The target is the copper chaperone PCu(A)C from Pseudomonadota, or possibly one domain of it.

Target sequence: MRVKATLSFGLGLWMASGLAAAEGIRAEGAWARAMPPTADAGGGFVTLYNDTDAPVRLINAHNDRVDHMEIHTMTMEDGVMKMRRLPDGIEIPAQGKVELKPGGEHLMFIKPNPVLTAGETLKVELEFSTGERQAVSFEVKERPPMAAH

Starting binder sequence: SPEEEEREVLRMAYVLGGEPPDELWRLVDELQQSKDPEEKRELIRKIRRAMNRYMMEIRRREQQ

Backbone model:
């Protein structure tokens, strides 16, 4: 009698990966920094968990309050702070997370009209490499939330 | 260009902020109101130093 456990495992993983990747992203602790009245851009922050077995990329974000949104990172290079756009987005590892936070990877609200003020909530549509979009509520605050969602 | 550096520095400050944020916001307001190129360069240096201190503080917290 032959044993077929190896083939069954491989096929099962293949069939599940595509569907689970799109529906398995959780956003927690989403917030945006309140802006002074003269600001032409501001930051947005969130933790993204990937509960699937395949890597997924955050590739874009959308909100009608702004001209457009960008994905950036902030780094220290030889003692000089730099901000760099990430045109290919951010990878969220399989069964892992990415933290978008001040001083690191983050969203940019470009040319808000009007600027973001503390106490507001903004619905931001996150776009993933799977083609799926997820609406996430961002609280506008002066500082990070005290507790994660 | 100097104009591009000013915009980049302002945008980094808007993202990074501070704790408390009041010192960065004061410097940002002064930079945006200044019309003297030499004053602007000094304000940009002050803003960069403030952001560097806060970034180093963030990295220390993450290492602990």
């Amino acid at each position: 009698m032959r044993v077929k456990a190896t083939l069954s495992f491989g096929l099962g993983l293949w069939m599940a990966s595509g569907l689970a990747a799109a529906e398995g992203i959780r956003a927690e602790g989403a917030w945006a920094r309140a802006m002074p009245p003269t600001a032409d851009a501001g930051g947005g922050f969130v933790t993204l968990y990937n509960d699937t077995d395949a890597p997924v990329r955050l590739i874009n974000a959308h909100n009608d309050r702004v001209d457009h949104m960008e994905i950036h990172t902030m780094t220290m290079e030889d003692g000089v702070m730099k901000m760099r756009r990430l045109p290919d987005g951010i990878e969220i590892p399989a069964q892992g997370k990415v933290e978008l936070k001040p001083g690191g990877e983050h969203l940019m609200f470009i040319k808000p009209n009007p600027v973001l003020t503390a106490g507001e909530t903004l619905k931001v549509e996150l776009e993933f490499s799977t083609g799926e979009r997820q609406a996430v509520s961002f609280e506008v605050k002066e500082r990070p939330p005290m507790a994660a969602h | 260009s100097p104009e591009e550096e000013e915009r980049e520095v302002l945008r980094m400050a808007y993202v990074l902020g501070g704790e408390p944020p009041d010192e960065l916001w004061r410097l940002v307001d002064e930079l945006q109101q200044s019309k003297d190129p030499e004053e602007k360069r000094e304000l940009i240096r002050k803003i960069r130093r403030a952001m560097n201190r806060y970034m180093m503080e963030i990295r220390r917290r993450e290492q602990q």

All structures and binding changes here are computed predictions, unconfirmed by measurement.

## Variant 1

Do the binder mutations Arg11Gln and Met12Pro compromise recognition of the target?

Prediction: Yes, severely. In the binder's first helix, Gln11 gives up arginine's salt bridge to target Asp40 and its packing on Met108, while Pro12 loses target Met74 and Lys82. Proline may also strain the helix. The starting design remains the baseline.

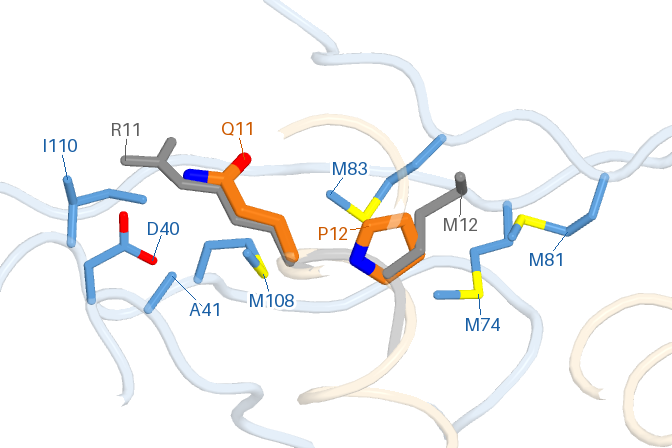
Arg11Gln and Met12Pro near target Asp40, Met74 and Met108, with old side chains gray, new ones orange and target residues blue. Dashes in these pictures mark polar contacts in a single prediction; the text counts only contacts that most of the models share.

## Variant 2

Should Val15His and Asn52Arg go into the affinity-maturation round?

Prediction: No; they seem to undermine binding badly. Val15, ending the first helix, sits against target Phe45, Met74, His106 and Met108. Histidine adds hydrogen bonds but leaves Met108, and may be too polar for this largely hydrophobic pocket. In the third helix, Arg52 loses asparagine's hydrogen bond to target Gly79.

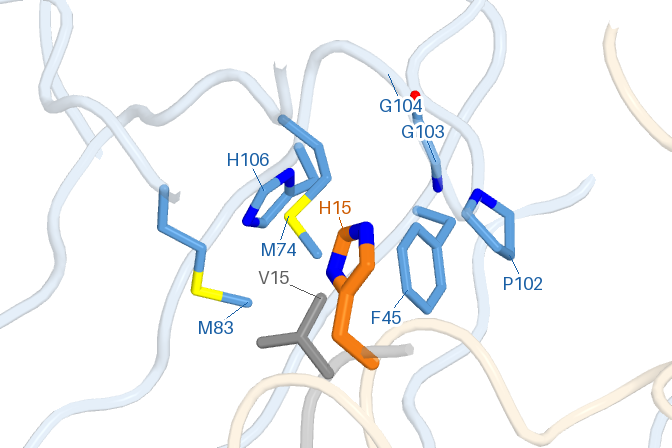
Val15His beside target Phe45, Met74 and His106.

## Variant 3

Are Met12Asp and Gln32Ile tolerated without loss of affinity?

Prediction: Yes, and affinity even improves. Asp12 keeps only target Met81 from methionine's broad contact patch, and Ile32, in the second helix, drops a hydrogen bond to target Thr38. The binder shifts, breaking Arg11's salt bridge but letting its Tyr14 pack on target Arg33 and Arg143 and hydrogen-bond to the latter. This repositioning may explain the gain, though neither mutation can be credited alone. Both enter the baseline.

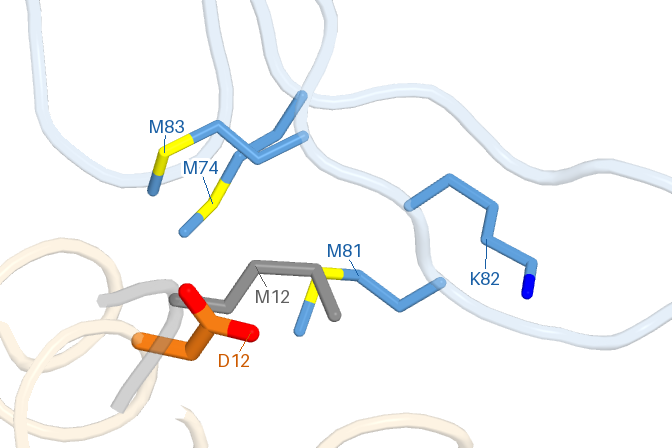
Met12Asp beside target Met74, Met81, Lys82 and Met83.

## Variant 4

Is the interaction likely to be reinforced by Arg11Trp and Met51Arg?

Prediction: No, likely much weakened. Trp11 spreads onto target Asp40, His72, Met83 and Ile110, but binder Tyr14 loses its packing on both target arginines. In the third helix, Arg51 only grazes target Met81, where methionine provided a hydrophobic partner.

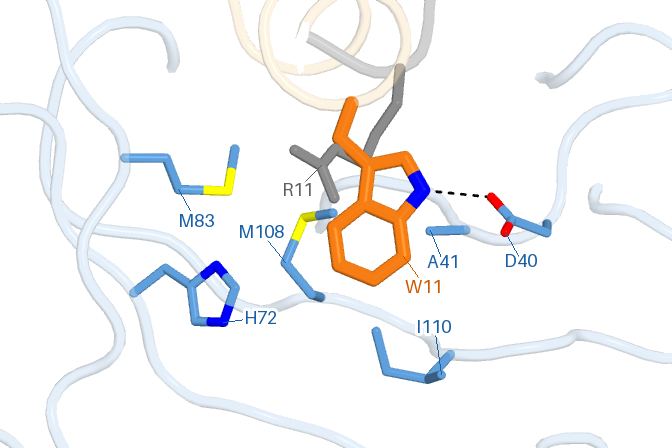
Arg11Trp among target Asp40, His72, Met83 and Ile110.

## Variant 5

Do Val15Phe and Arg59Met compromise recognition?

Prediction: Yes, heavily. Phe15 loses target Phe45 and Met108, suggesting that the ring fits the pocket poorly. Met59, in the third helix, packs on target Met76 but cannot replace arginine's hydrogen bond to the Met74 backbone. The baseline is unchanged.

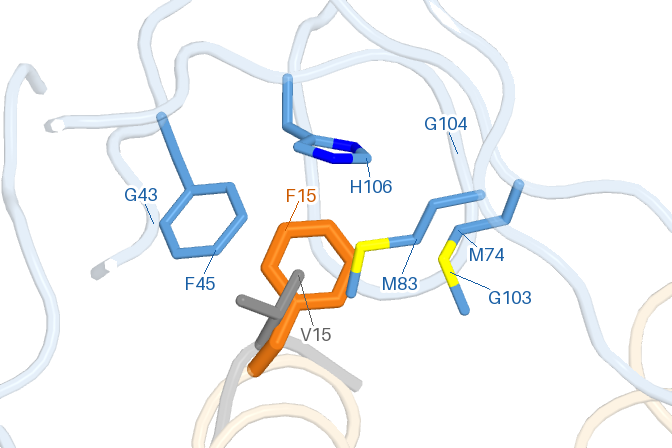
Val15Phe near target Phe45, Met74 and His106.

## Variant 6

Should Arg11Ala and Val15Ile go forward into affinity maturation?

Prediction: No; binding seems to suffer. Ala11 still touches target Ala41 but no longer reaches Met108. Ile15 retains valine's partners and adds target Gly42 and Gly43, so either the shortened residue 11 or crowding at 15 could be responsible.

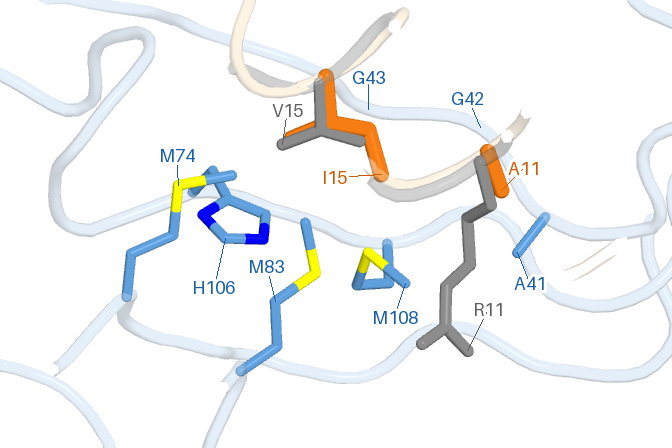
Val15Ile and Arg11Ala near target Ala41, Gly43 and Met108.

## Variant 7

Can the binder take Asp12Tyr and Gln33Glu without losing affinity?

Prediction: No, affinity falls. Tyr12 adds packing on target Lys82 and Met83 and a hydrogen bond to the latter's backbone. Binder residue 33, in the second helix, makes no lasting contact either way. Binder Trp25 leaves target Met146, so the local gain may cost contact elsewhere.

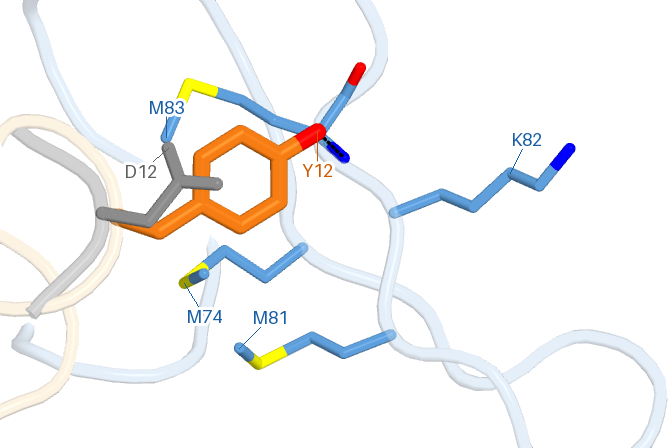
Asp12Tyr beside target Met81, Lys82 and Met83.

## Variant 8

Are Asp12Met and Leu16Met likely to reinforce the interaction?

Prediction: No, they likely undermine it sharply. Met12 recovers its original patch, and Met16, in the loop after the first helix, trades target Met74 for Met81. Binder Val15 also loses Met74, and Arg11 loses target Met108. The methionines may be displacing more useful packing.

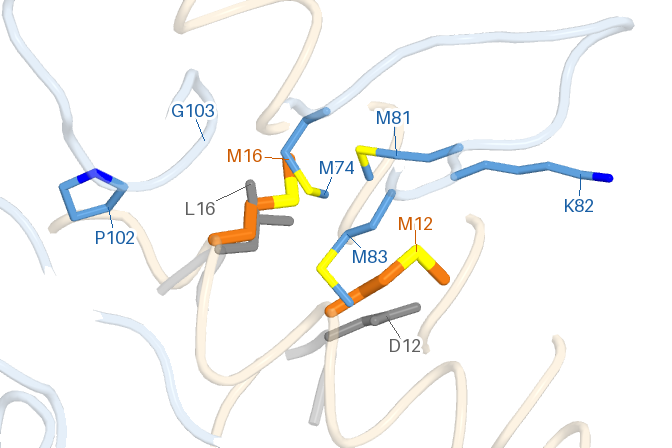
Asp12Met and Leu16Met around target Met74, Met81 and Met83.

## Variant 9

Is recognition compromised by Asp22Met and Arg59His?

Prediction: Yes, greatly. Asp22, in the second helix, packs on target Met146 and hydrogen-bonds to the Ala147 backbone; methionine holds neither, and binder Trp25 also leaves Met146. The shorter His59 loses the hydrogen bond to target Met74. Polar anchors thus disappear from both helices.

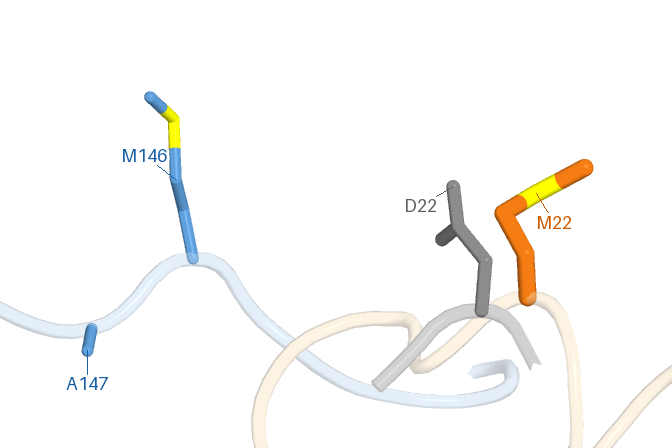
Asp22Met near target Met146 and Ala147.

## Variant 10

Do Val15Glu and Val28Ala belong in the affinity-maturation round?

Prediction: No; they seem very damaging. No reliable bound arrangement emerges, so the new contacts are unknown. Burying a charge in Val15's hydrophobic pocket is a plausible cause, since Val28, in the second helix, only brushes target Arg143.

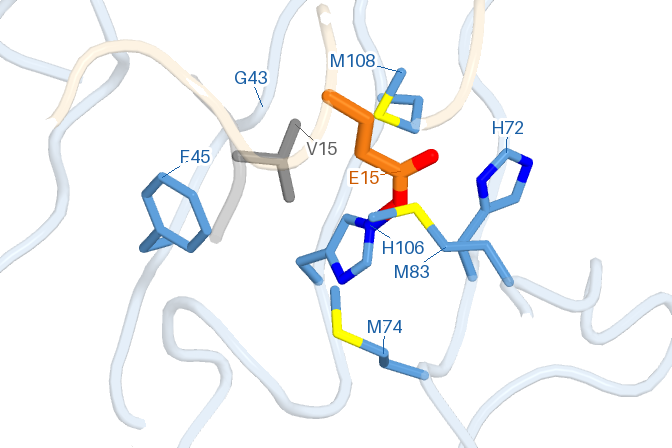
Val15Glu with target Phe45, Met74, Met83 and Met108.

## Variant 11

Are Arg11Leu and Leu16Phe tolerated without loss of affinity?

Prediction: No, much affinity is lost. Leu11 preserves packing on target Ala41 and Met108, and Phe16 extends from target Met74 to Met81 and Gly103. However, binder Asp12 leaves Met81 and Val15 leaves Met108, suggesting that the ring may unsettle its neighbors.

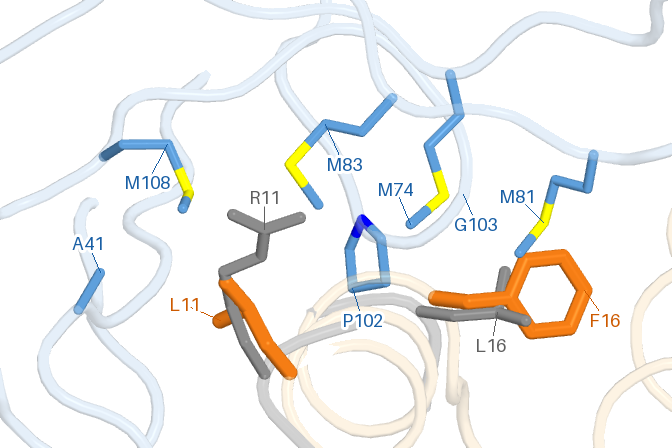
Leu16Phe and Arg11Leu near target Ala41, Met74, Met81 and Met108.

## Variant 12

Is the interaction likely to be strengthened by Val15Ser and Arg59Leu?

Prediction: No, likely weakened. Small, polar Ser15 keeps target Met83 and Met108 but loses Phe45, Met74 and His106. Leu59 exchanges the hydrogen bond to target Met74 for packing on Met76. A restored salt bridge from binder Arg11 to target Asp40 apparently cannot compensate.

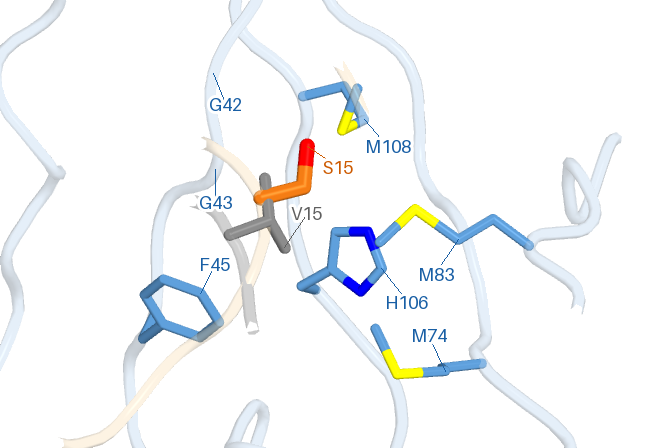
Val15Ser near target Phe45, Met83 and Met108.

## Variant 13

Do Asp12Trp and Asp29Glu compromise recognition?

Prediction: Yes, drastically. The binder cannot be placed with confidence, leaving the explanation tentative. Tryptophan may be too bulky beside target Met81, or the longer Glu29, in the second helix, may disturb aspartate's salt bridge to target Arg143.

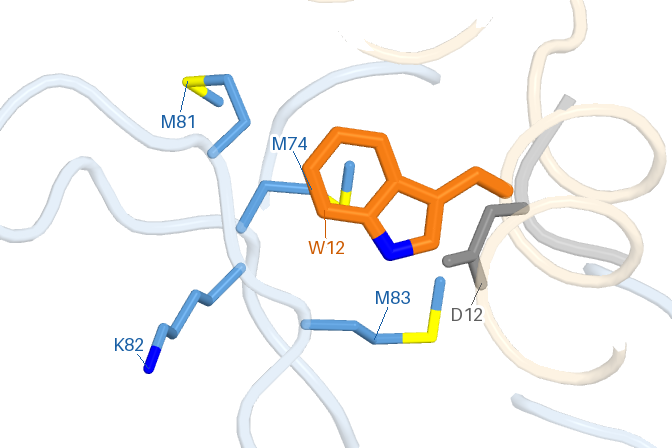
Asp12Trp with target Met74, Met81 and Met83.

## Variant 14

Should Val15Ala and Ile58Val go into the affinity-maturation round?

Prediction: No; they seem to reduce binding. Ala15 loses the same partners as serine, suggesting that a small side chain underfills the pocket regardless of polarity. Val58, in the third helix, packs on target Pro102, which isoleucine only skims.

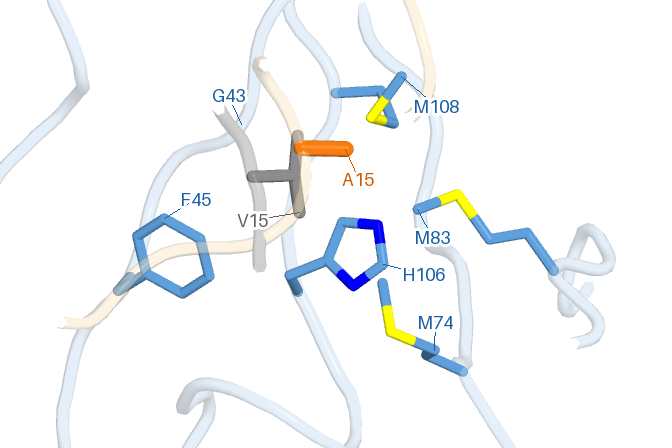
Val15Ala near target Phe45, Met83 and Met108.

## Variant 15

Does affinity survive Tyr14Arg and Val15Ile?

Prediction: No, it drops steeply. Arg14 gains a salt bridge to target Glu142 but forfeits tyrosine's packing on Arg33 and Arg143 and its hydrogen bond to Arg143. A positive charge probably suits those target arginines less than an aromatic ring does. Ile15 again keeps valine's partners, though it may contribute to the loss.

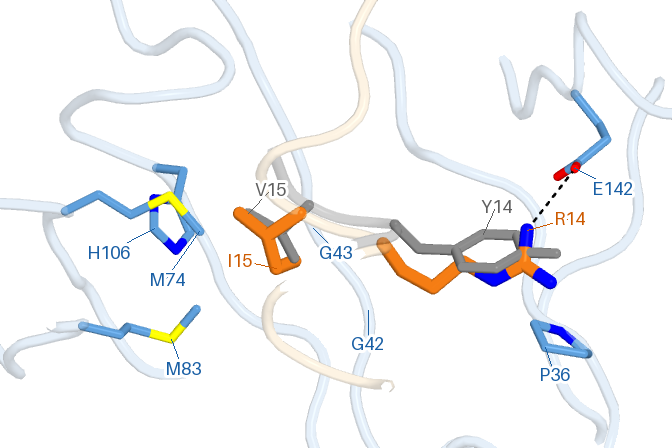
Val15Ile and Tyr14Arg near target Pro36, Met74 and Glu142.

## Variant 16

Are Asp12Gln and Leu16Phe likely to reinforce the interaction?

Prediction: No, they likely weaken it greatly. Gln12 hydrogen-bonds to the target Met81 backbone and packs on Met83, while Phe16 again reaches target Met81 and Gly103. These added contacts do not explain the decline, although both Phe16 variants fare badly.

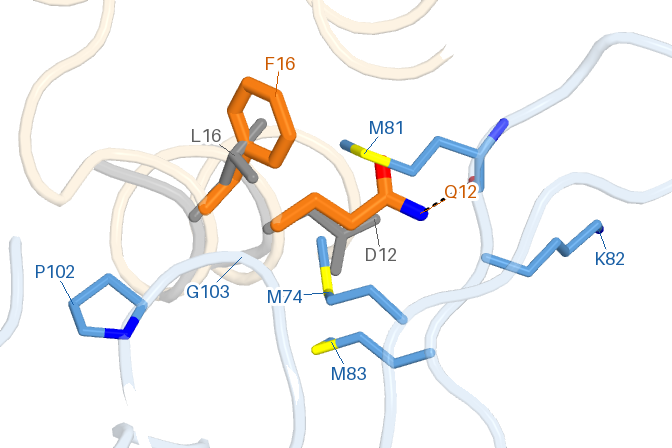
Leu16Phe and Asp12Gln near target Met81, Met83 and Gly103.

## Variant 17

Do Arg11Phe and Met55Phe compromise recognition?

Prediction: Yes, substantially. Phe11 adds target Gly42 and Met83, but binder Val15 loses target Met108. In the third helix, Phe55 retains target Met74, Thr75, Met76 and Met81 but loses Gly103. Rigid rings may fit this surface less well than flexible chains.

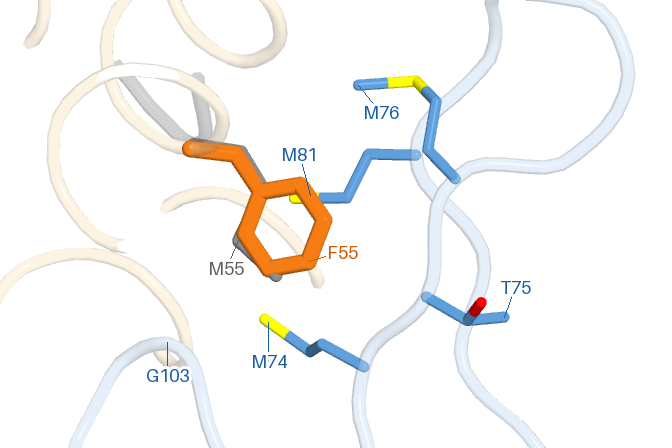
Met55Phe against target Met74, Met76, Met81 and Gly103.

## Variant 18

Should Gly17Ala and Arg26Glu join the affinity-maturation round?

Prediction: No; they seem to weaken binding. Ala17, in the binder's loop, keeps the backbone hydrogen bond to target Arg33, and residue 26, in the second helix, stays in glancing contact with target Met146. The contacts offer no clear explanation.

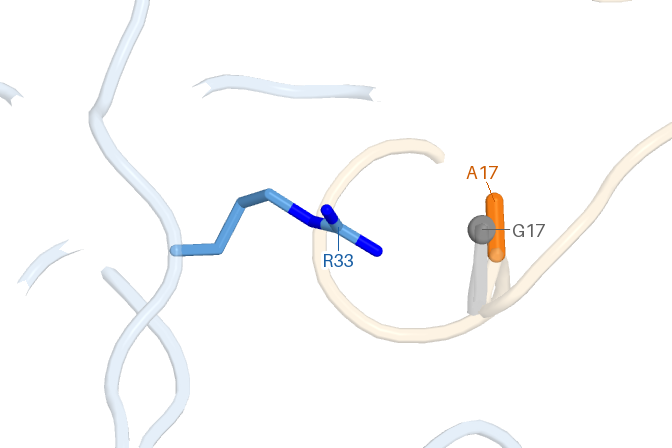
Gly17Ala beside target Arg33.

## Variant 19

Are Gly17Pro and Gln33Glu tolerated without loss of affinity?

Prediction: Yes, and affinity even rises. Pro17 trades glycine's hydrogen bond to target Arg33 for packing on Pro102 and Gly103, and may stiffen the loop. Binder Arg7, Leu10 and Arg11 gain target Asp40, Thr38 and Met83, respectively, although Val15 leaves Met108 and Leu16 leaves Met74. Glu33 has no lasting contact, making proline the likelier, though unproven, contributor. Both enter the baseline.

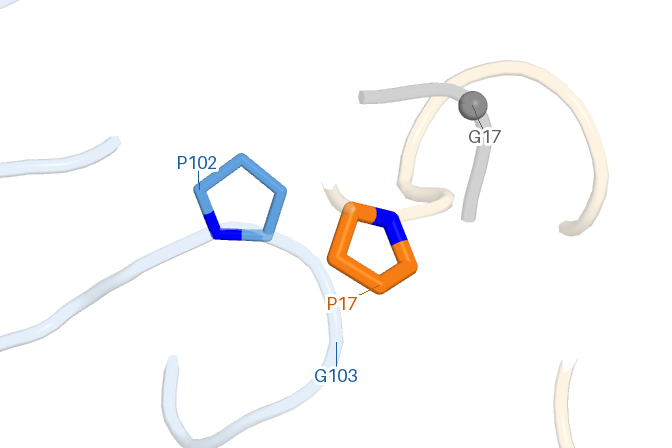
Gly17Pro beside target Pro102 and Gly103, with the old binder laid onto the new pose.

## What the target wants

The best design combines Met12Asp, Gly17Pro, Gln32Ile and Gln33Glu, and is predicted to bind far better than the starting binder.

Final binder sequence: SPEEEEREVLRDAYVLPGEPPDELWRLVDELIESKDPEEKRELIRKIRRAMNRYMMEIRRREQQ

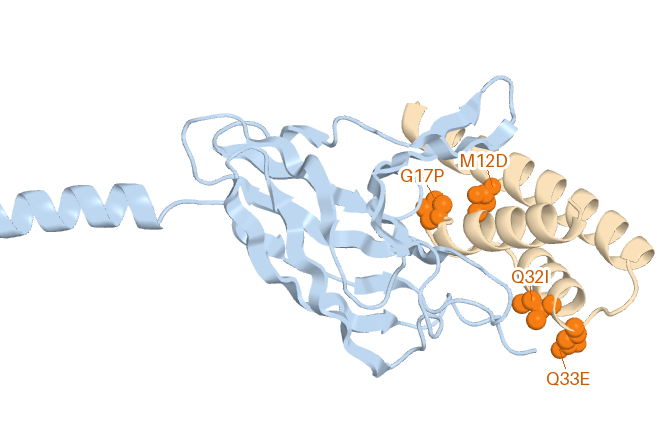
The final complex, with the target pale blue, the binder pale orange and side chains that differ from the start as orange spheres.

Because mutations come in pairs, single-position preferences are inferences. The predictions favor a compact hydrophobic valine at binder position 15, against target Phe45, Met74 and Met83, and an aromatic Tyr14 against target Arg33 and Arg143. Nearby they favor a long Arg11, a short Asp12, and Leu16 and Pro17 in the loop.

In the second helix, binder Asp22, Trp25 and Asp29 offer hydrogen bonding, packing and a salt bridge along the target stretch from Arg143 to Ala147. In the third, flexible Met51 and Met55 cover the target's methionine-rich surface, while Asn52 and Arg59 hydrogen-bond to its backbone.

The predictions argue against resizing or charging binder position 15, placing bulky rings at 11, 12, 16 or 55, and removing Arg59. Extra contacts at one position often accompany weaker predicted binding, so the fit of the whole binder appears to matter more.